Fitting a minibinder to a STAS/SEC14 domain protein

An arginine sticks out from one of the target's helices, a positive charge beside a surface rich in leucine and methionine. The target is a STAS/SEC14 domain-containing protein from Alphaproteobacteria, and the binder is a 67-residue miniprotein with three helices. All the structures and binding outcomes here come from computation, and none is measured.

Target sequence: MPIHWNIDPAERLLTAEAEGEVTRSDADRFLDAMAGAVEAMGYRKLFDATRGHTSMSTADMLALGVRMRGFHALGPMGPLAVVVPPDKGELVSRVLGMLAAAERPMRVFGGVAPARRWIEAQAK

Starting binder: DKYSEEVERFLAGKSPELLRFYRVVYSVVEEDLEEKGKDVSDESLKEEVNSVLFNLFPFIAVFFINQ

The two are predicted to dock like this:
């Protein structure tokens, strides 16, 4: 299982990272675990997939997106920090800027240390 | 563009927010490849779009699409 996560109820913090090849089955197992831990959707969240990769088709990744859309019916989403490879930072920032994601604290970082500092400063 | 048409057909009727997200990603990737003088073939677009989707989509797009 290349996706590792930790749910910390005391800190109201969900952390997840990917290392190695992520298959459709691996991602579905991660989403199954998240569906069983619905309170964590309101937690502060840190995601780092920079050491992961995938050969999933576009259709597979979008099908995962359709599945994850159902989680929004479970309640409000907490703040989000995402670590991206440094060479993708500008591209990802352009995408997020065009989507005008305005009402929830979300930030992208080139390293896990600054991402952790920022997310730990967000309200539980 | 055969690649983009197939993806949009897959998304048709499933999620307007995901279709909008995909179109933004595709547009940004296409512009980036052109700006850098890189190949803009269907295969290169597919590869780079998938890379961006992997870094964002499983973790970001769903949590923010309906905000």
């Amino acid at each position: 299982m290349p996706i590792h996560w930790n749910i910390d109820p005391a800190e109201r913090l969900l952390t997840a990272e990917a290392e190695g090849e992520v298959t459709r089955s691996d991602a579905d197992r991660f989403l199954d675990a998240m569906a069983g831990a619905v309170e964590a959707m309101g937690y502060r969240k840190l995601f780092d997939a920079t050491r992961g990769h995938t050969s999933m088709s576009t259709a597979d990744m979008l099908a995962l997106g359709v599945r994850m859309r159902g989680f929004h019916a479970l309640g409000p989403m907490g703040p989000l920090a995402v670590v991206v490879p440094p060479d993708k930072g500008e591209l990802v920032s352009r995408v997020l800027g065009m989507l005008a994601a305005a009402e929830r604290p979300m930030r992208v970082f080139g390293g896990v240390a600054p991402a952790r500092r920022w997310i730990e400063a967000q309200a539980k | 563009d055969k690649y983009s048409e197939e993806v949009e057909r897959f998304l048709a009727g499933k999620s307007p927010e995901l279709l909008r997200f995909y179109r933004v990603v595709y547009s940004v990737v296409e512009e980036d490849l052109e700006e850098k003088g890189k190949d803009v073939s269907d295969e290169s677009l597919k590869e780079e779009v998938n890379s961006v989707l992997f870094n964002l989509f499983p973790f970001i797009a769903v949590f923010f699409i309906n905000q």

Each step makes one or two swaps in the parent, the best binder so far. Swaps carry forward only when they produce a new parent.

We begin in the binder's third helix with Phe54→Ser + Val62→Thr. Phe54 nestles among target Val22, Ala49, Gly52, His53 and Thr54, while Val62 meets target Met68 and makes a backbone hydrogen bond with His72. Against the parent, predicted binding is worse. Both replacements only graze the target. Lost nonpolar contact is the likely cost, though we can't apportion it between them.

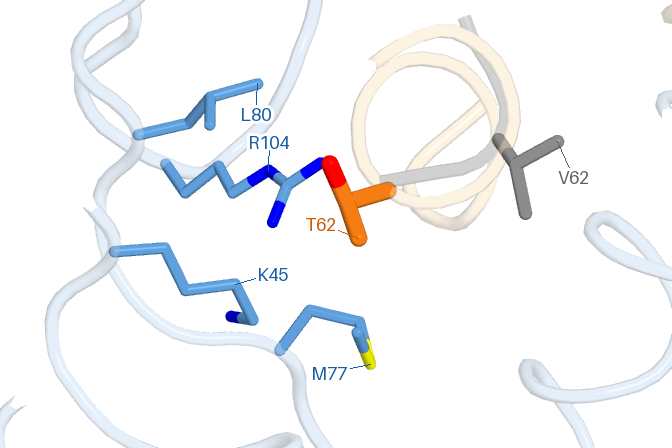
Val62→Thr near target Lys45, Met77, Leu80 and Arg104, with the old side chain gray, the new one orange and target residues blue. Each close-up shows one of several predicted models, with close polar atoms joined by dashes; the description keeps to bonds found in a majority of the models.

Val62→Asp puts a charge on that same neighbor of target Met68 and His72. Swapped into the parent, it leaves predicted binding about level. Asp62 hydrogen-bonds to target His72, touches Met106 and forms a salt bridge with Arg104, which may just repay the cost of shedding water from a charged group.

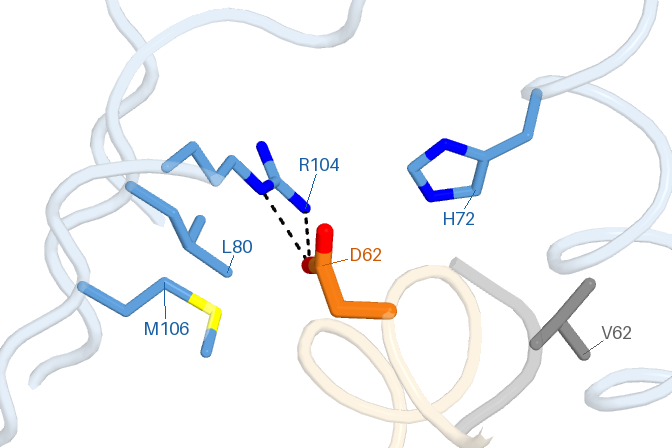
Val62→Asp with target His72, Leu80, Arg104 and Met106.

Phe63→Met + Gln67→Arg alters the binder's tail. Phe63 lies against target Lys45 and Met77, with a backbone hydrogen bond to His72, and Gln67 brushes target Arg104. The calculation suggests essentially unchanged binding. Met63 moves to target Leu99 and Met106, apparently trading one patch for another, while Arg67 finds no lasting partner.

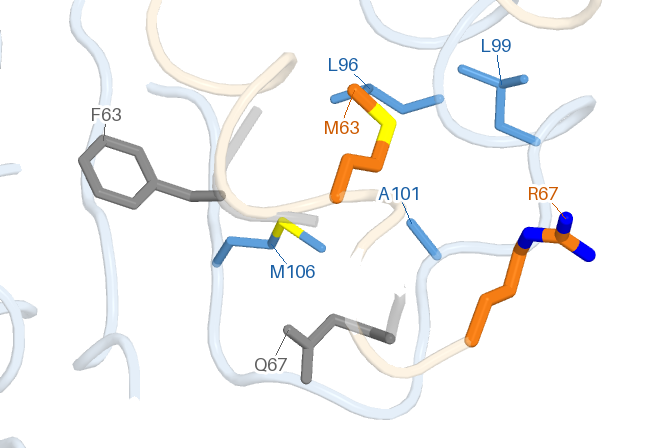
Phe63→Met + Gln67→Arg, with target Leu96, Leu99, Ala101 and Met106.

Phe64→Glu replaces a ring that only skims target His72, Arg104 and Met106. The binder ends up with about the same predicted binding. Glu64 pairs with target Arg104, but binder Phe63 loses its hold on target Lys45 and His72, so the changes may cancel.

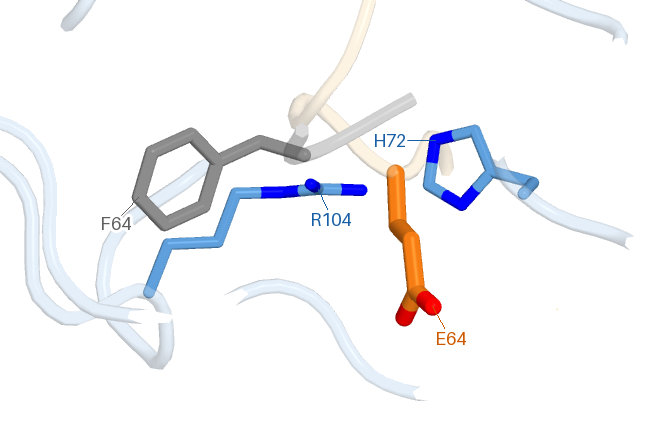
Phe64→Glu beside target His72 and Arg104.

Leu53→Lys changes a third-helix residue resting on target Met61. Relative to the parent, the prediction is worse. The binder shifts, and Lys53 reaches to target Thr54 and hydrogen-bonds to the backbone of target Met56. Its charged tip probably seeks polar company, giving up a good nonpolar fit.

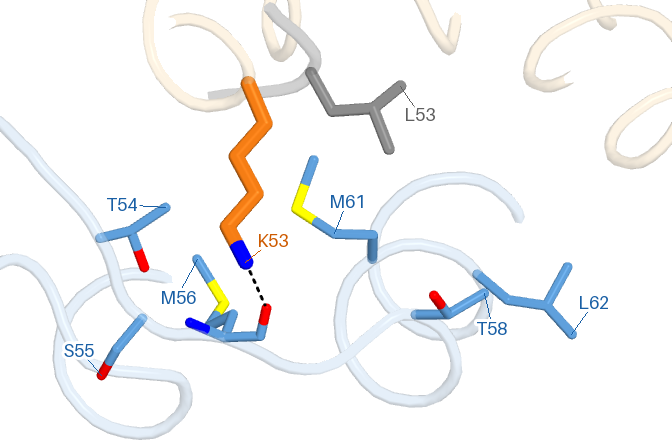
Leu53→Lys among target Thr54, Met56, Met61 and Leu62.

Phe63→Leu returns to the tail's contact with target Lys45, Met77 and His72. This swap boosts predicted binding, giving a new parent. Leu63 settles against target Leu96 and Met106, and its backbone hydrogen-bonds to Arg69. Binder Pro58 also gains target Leu80 and Val82, and binder Phe59 gains Val108. A compact, branched side chain may seat this stretch against the target's strands better than phenylalanine or methionine does.

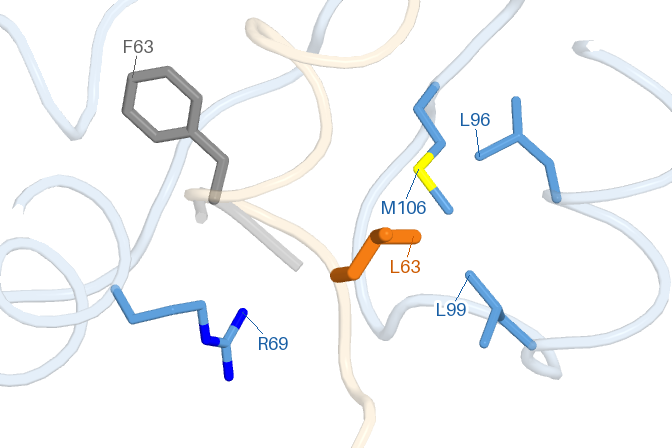
Phe63→Leu with target Arg69, Leu96, Leu99 and Met106.

Phe54→His tries a different ring in the pocket formed by target Val22, Ala49 and the Gly52 to Thr54 loop. The model suggests far poorer binding, and cannot place the binder reliably. There are no new contacts to inspect, but a smaller, polar ring plausibly fails to anchor in this pocket.

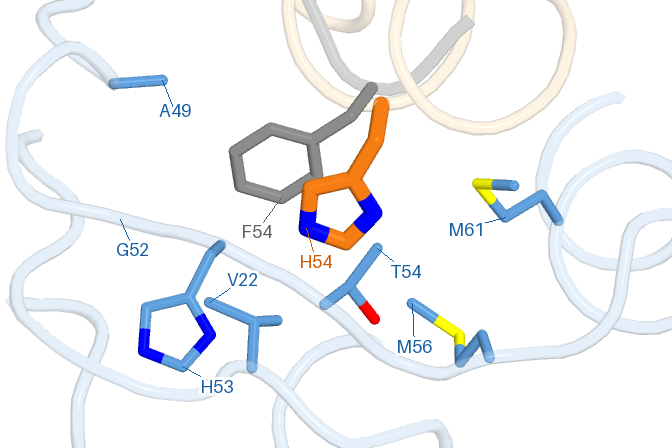
Phe54→His near target Val22, Ala49, Gly52, His53 and Thr54.

Arg20→Gln, in the second helix, removes a charge that lightly contacts target Met98 and Leu99. The binder ends up weaker in the prediction. Gln20 has no persistent contact with the target, but so small a loss doesn't explain the result.

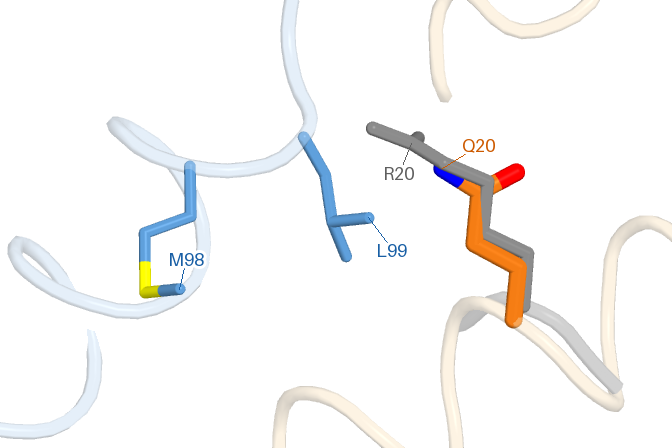
Arg20→Gln near target Met98 and Leu99.

Val52→Leu lengthens a third-helix side chain that touches target Leu91. Compared with the parent, predicted binding is better, and this becomes the new parent. Leu52 keeps the same partner, so the contacts offer little explanation. Leucine may fill the space more snugly, and it generally suits helices better than valine.

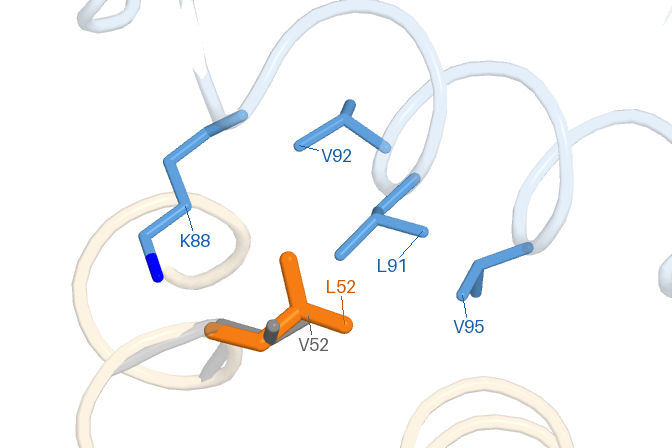
Val52→Leu with target Lys88, Leu91, Val92 and Val95.

Leu52→Met + Pro58→Ser changes that contact with target Leu91, along with a proline lying against target Phe47, Leu80 and Val82. Put into the parent, the pair sharply impairs predicted binding. Met52 adds target Val92, but Ser58 retains only Phe47, and the salt bridge from binder Glu48 to target Lys88 disappears. Losing proline's rigid, nonpolar ring is a plausible cause, though neither swap is tested alone.

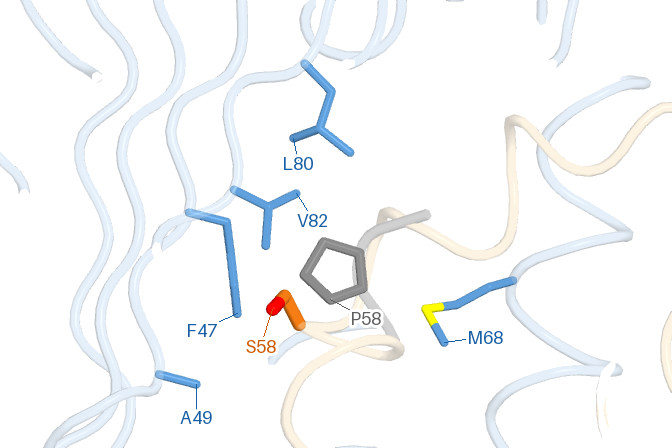
Pro58→Ser with target Phe47, Leu80 and Val82.

Leu11→Met + Phe57→Met spans the first and third helices. Leu11 touches target Leu62, and Phe57 covers target Met61, Leu64 and Met68. The calculation suggests better binding, and both swaps join the parent. Met11 keeps its partner, while Met57 keeps Met61 and Leu64. Binder Tyr22 gains target Thr58, and binder Leu53 gains Leu62. Flexible methionines may let the helices settle together, but the credit belongs to the pair.

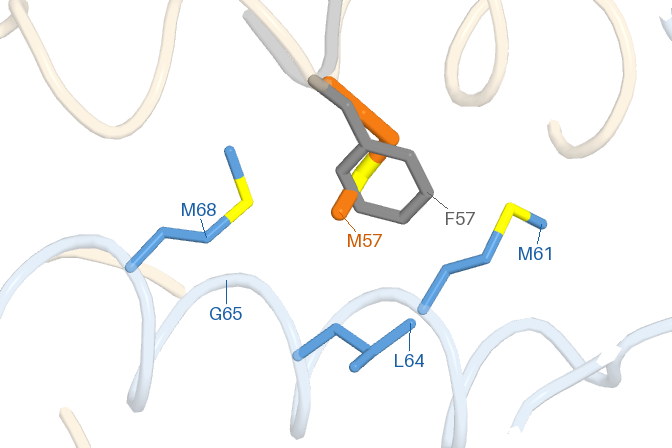
Phe57→Met with target Met61, Leu64, Gly65 and Met68.

Glu17→Arg reverses a second-helix charge that is by now only loosely in touch with target Arg69. The binder comes out with poorer predicted binding. Arg17 sits close to that arginine, and repulsion is the likely trouble. Binder Glu6 picks up a salt bridge to Arg69, but binder Tyr3 and Val7 leave target Thr58.

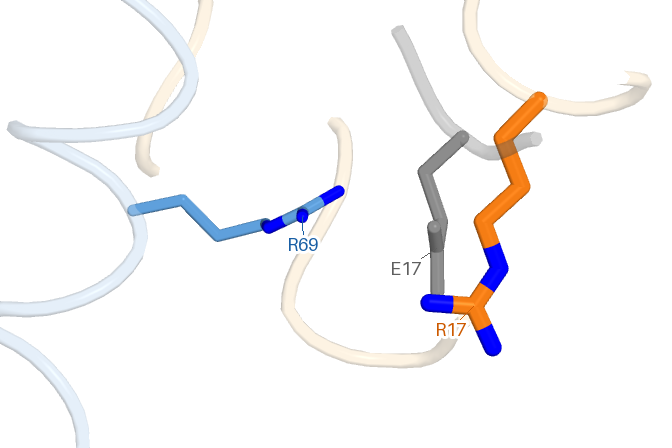
Glu17→Arg beside target Arg69.

Leu53→Phe enlarges the side chain lying on target Met61 and Leu62. Set against the parent, it is predicted to be worse. Phe53 keeps only Met61, and binder Tyr3 loses its hydrogen bond to target Thr58. Taken with the lysine result, this suggests that both shape and nonpolar character matter here.

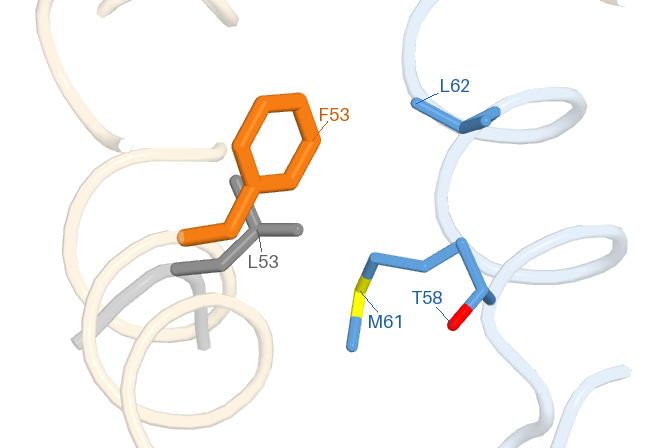
Leu53→Phe with target Thr58, Met61 and Leu62.

Tyr22→Ser trims a second-helix ring that spans target Thr58 and Leu62. In the parent, the swap lowers predicted binding. Ser22 still meets Leu62 but loses Thr58, and the salt bridge from binder Glu48 to target Lys88 goes too. Serine is probably too short to cover this patch.

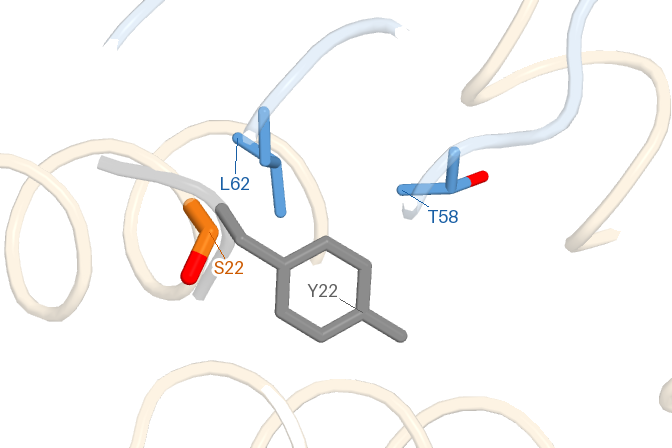
Tyr22→Ser with target Thr58 and Leu62.

Phe54→Gln + Met57→Leu alters the ring beside target Val22 and the Gly52 to Thr54 loop, plus the contact with target Met61 and Leu64. The model suggests much poorer binding and finds no trustworthy arrangement for the complex. Another polar residue at binder position 54 is the natural suspect, although Leu57 may contribute.

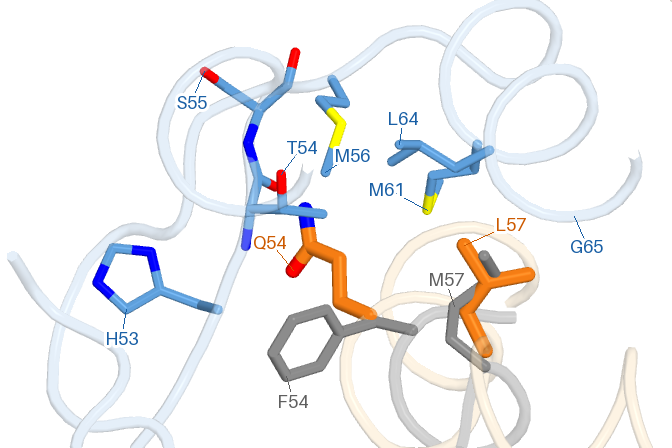
Phe54→Gln + Met57→Leu near target His53, Thr54, Met61 and Leu64.

Ala61→Ser adds a hydroxyl to a third-helix residue that touches target Met68 and makes a backbone hydrogen bond with His72. The binder is expected to bind about as well as before. Ser61 only brushes target Met68, His72 and Met77, which suggests that this spot tolerates either small residue.

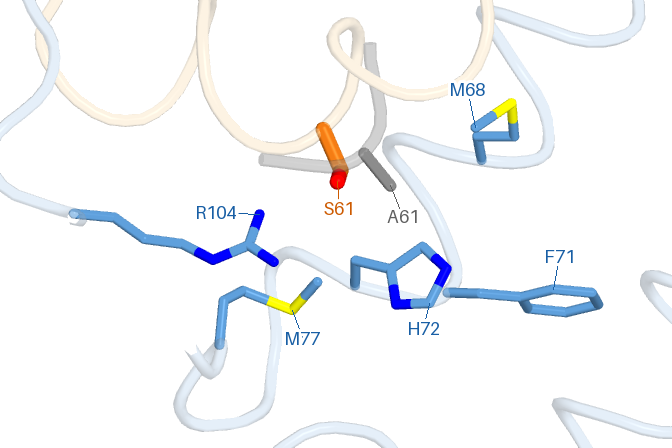
Ala61→Ser with target Met68, His72 and Met77.

Leu53→Lys + Leu63→Met replaces one leucine on target Met61 and Leu62, and another on target Leu96 and Met106 whose backbone bonds to Arg69. Against the parent, predicted binding is far worse, and the binder's position becomes uncertain. Lysine already hurts on its own in the earlier step, and losing Leu63 may compound the damage.

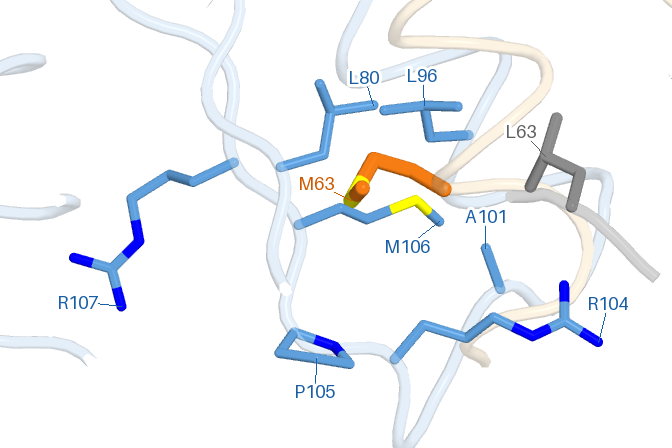
Leu63→Met near target Leu80, Leu96, Arg104 and Met106.

The best design carries Leu11→Met + Val52→Leu + Phe57→Met + Phe63→Leu. It is predicted to bind far better than the starting binder, with a confidently modelled interface.

Final binder: DKYSEEVERFMAGKSPELLRFYRVVYSVVEEDLEEKGKDVSDESLKEEVNSLLFNLMPFIAVLFINQ

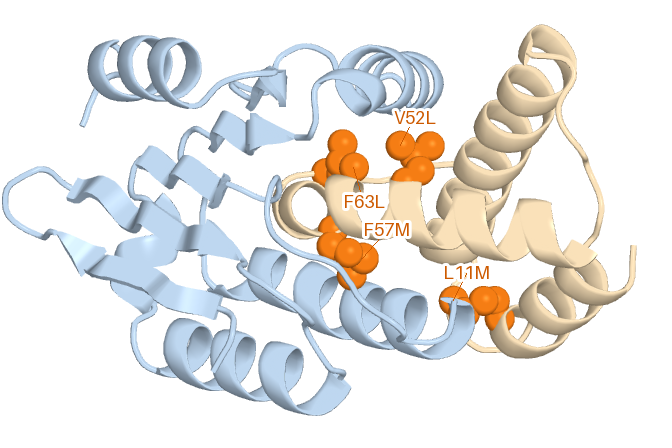
The final complex, with the target pale blue, the binder pale orange and side chains that differ from the start as orange spheres.

For this target, the predictions favor well-fitted nonpolar side chains along the binder's third helix and tail. Keep Phe54 in the pocket by target Val22 and His53, Leu53 on target Met61 and Leu62, Leu52 on target Leu91 and Val92, and Leu63 on target Leu96 and Met106. Binder Pro58 and Phe59 cover the target's strands, and the large ring of binder Tyr22 spans target Thr58 and Leu62. Methionines at binder positions 11 and 57 are favored as a pair.

Around that core, the modelled complex pairs binder Glu31 with target Arg94 and binder Glu48 with target Lys88, though extra salt bridges to target Arg104 bring no clear gain. The predictions also favor keeping binder Arg20, for unclear reasons. They argue against polar residues at binder position 54, lysine or phenylalanine at 53, serine at 22, the pairing of Met52 with Ser58, and a positive charge facing target Arg69.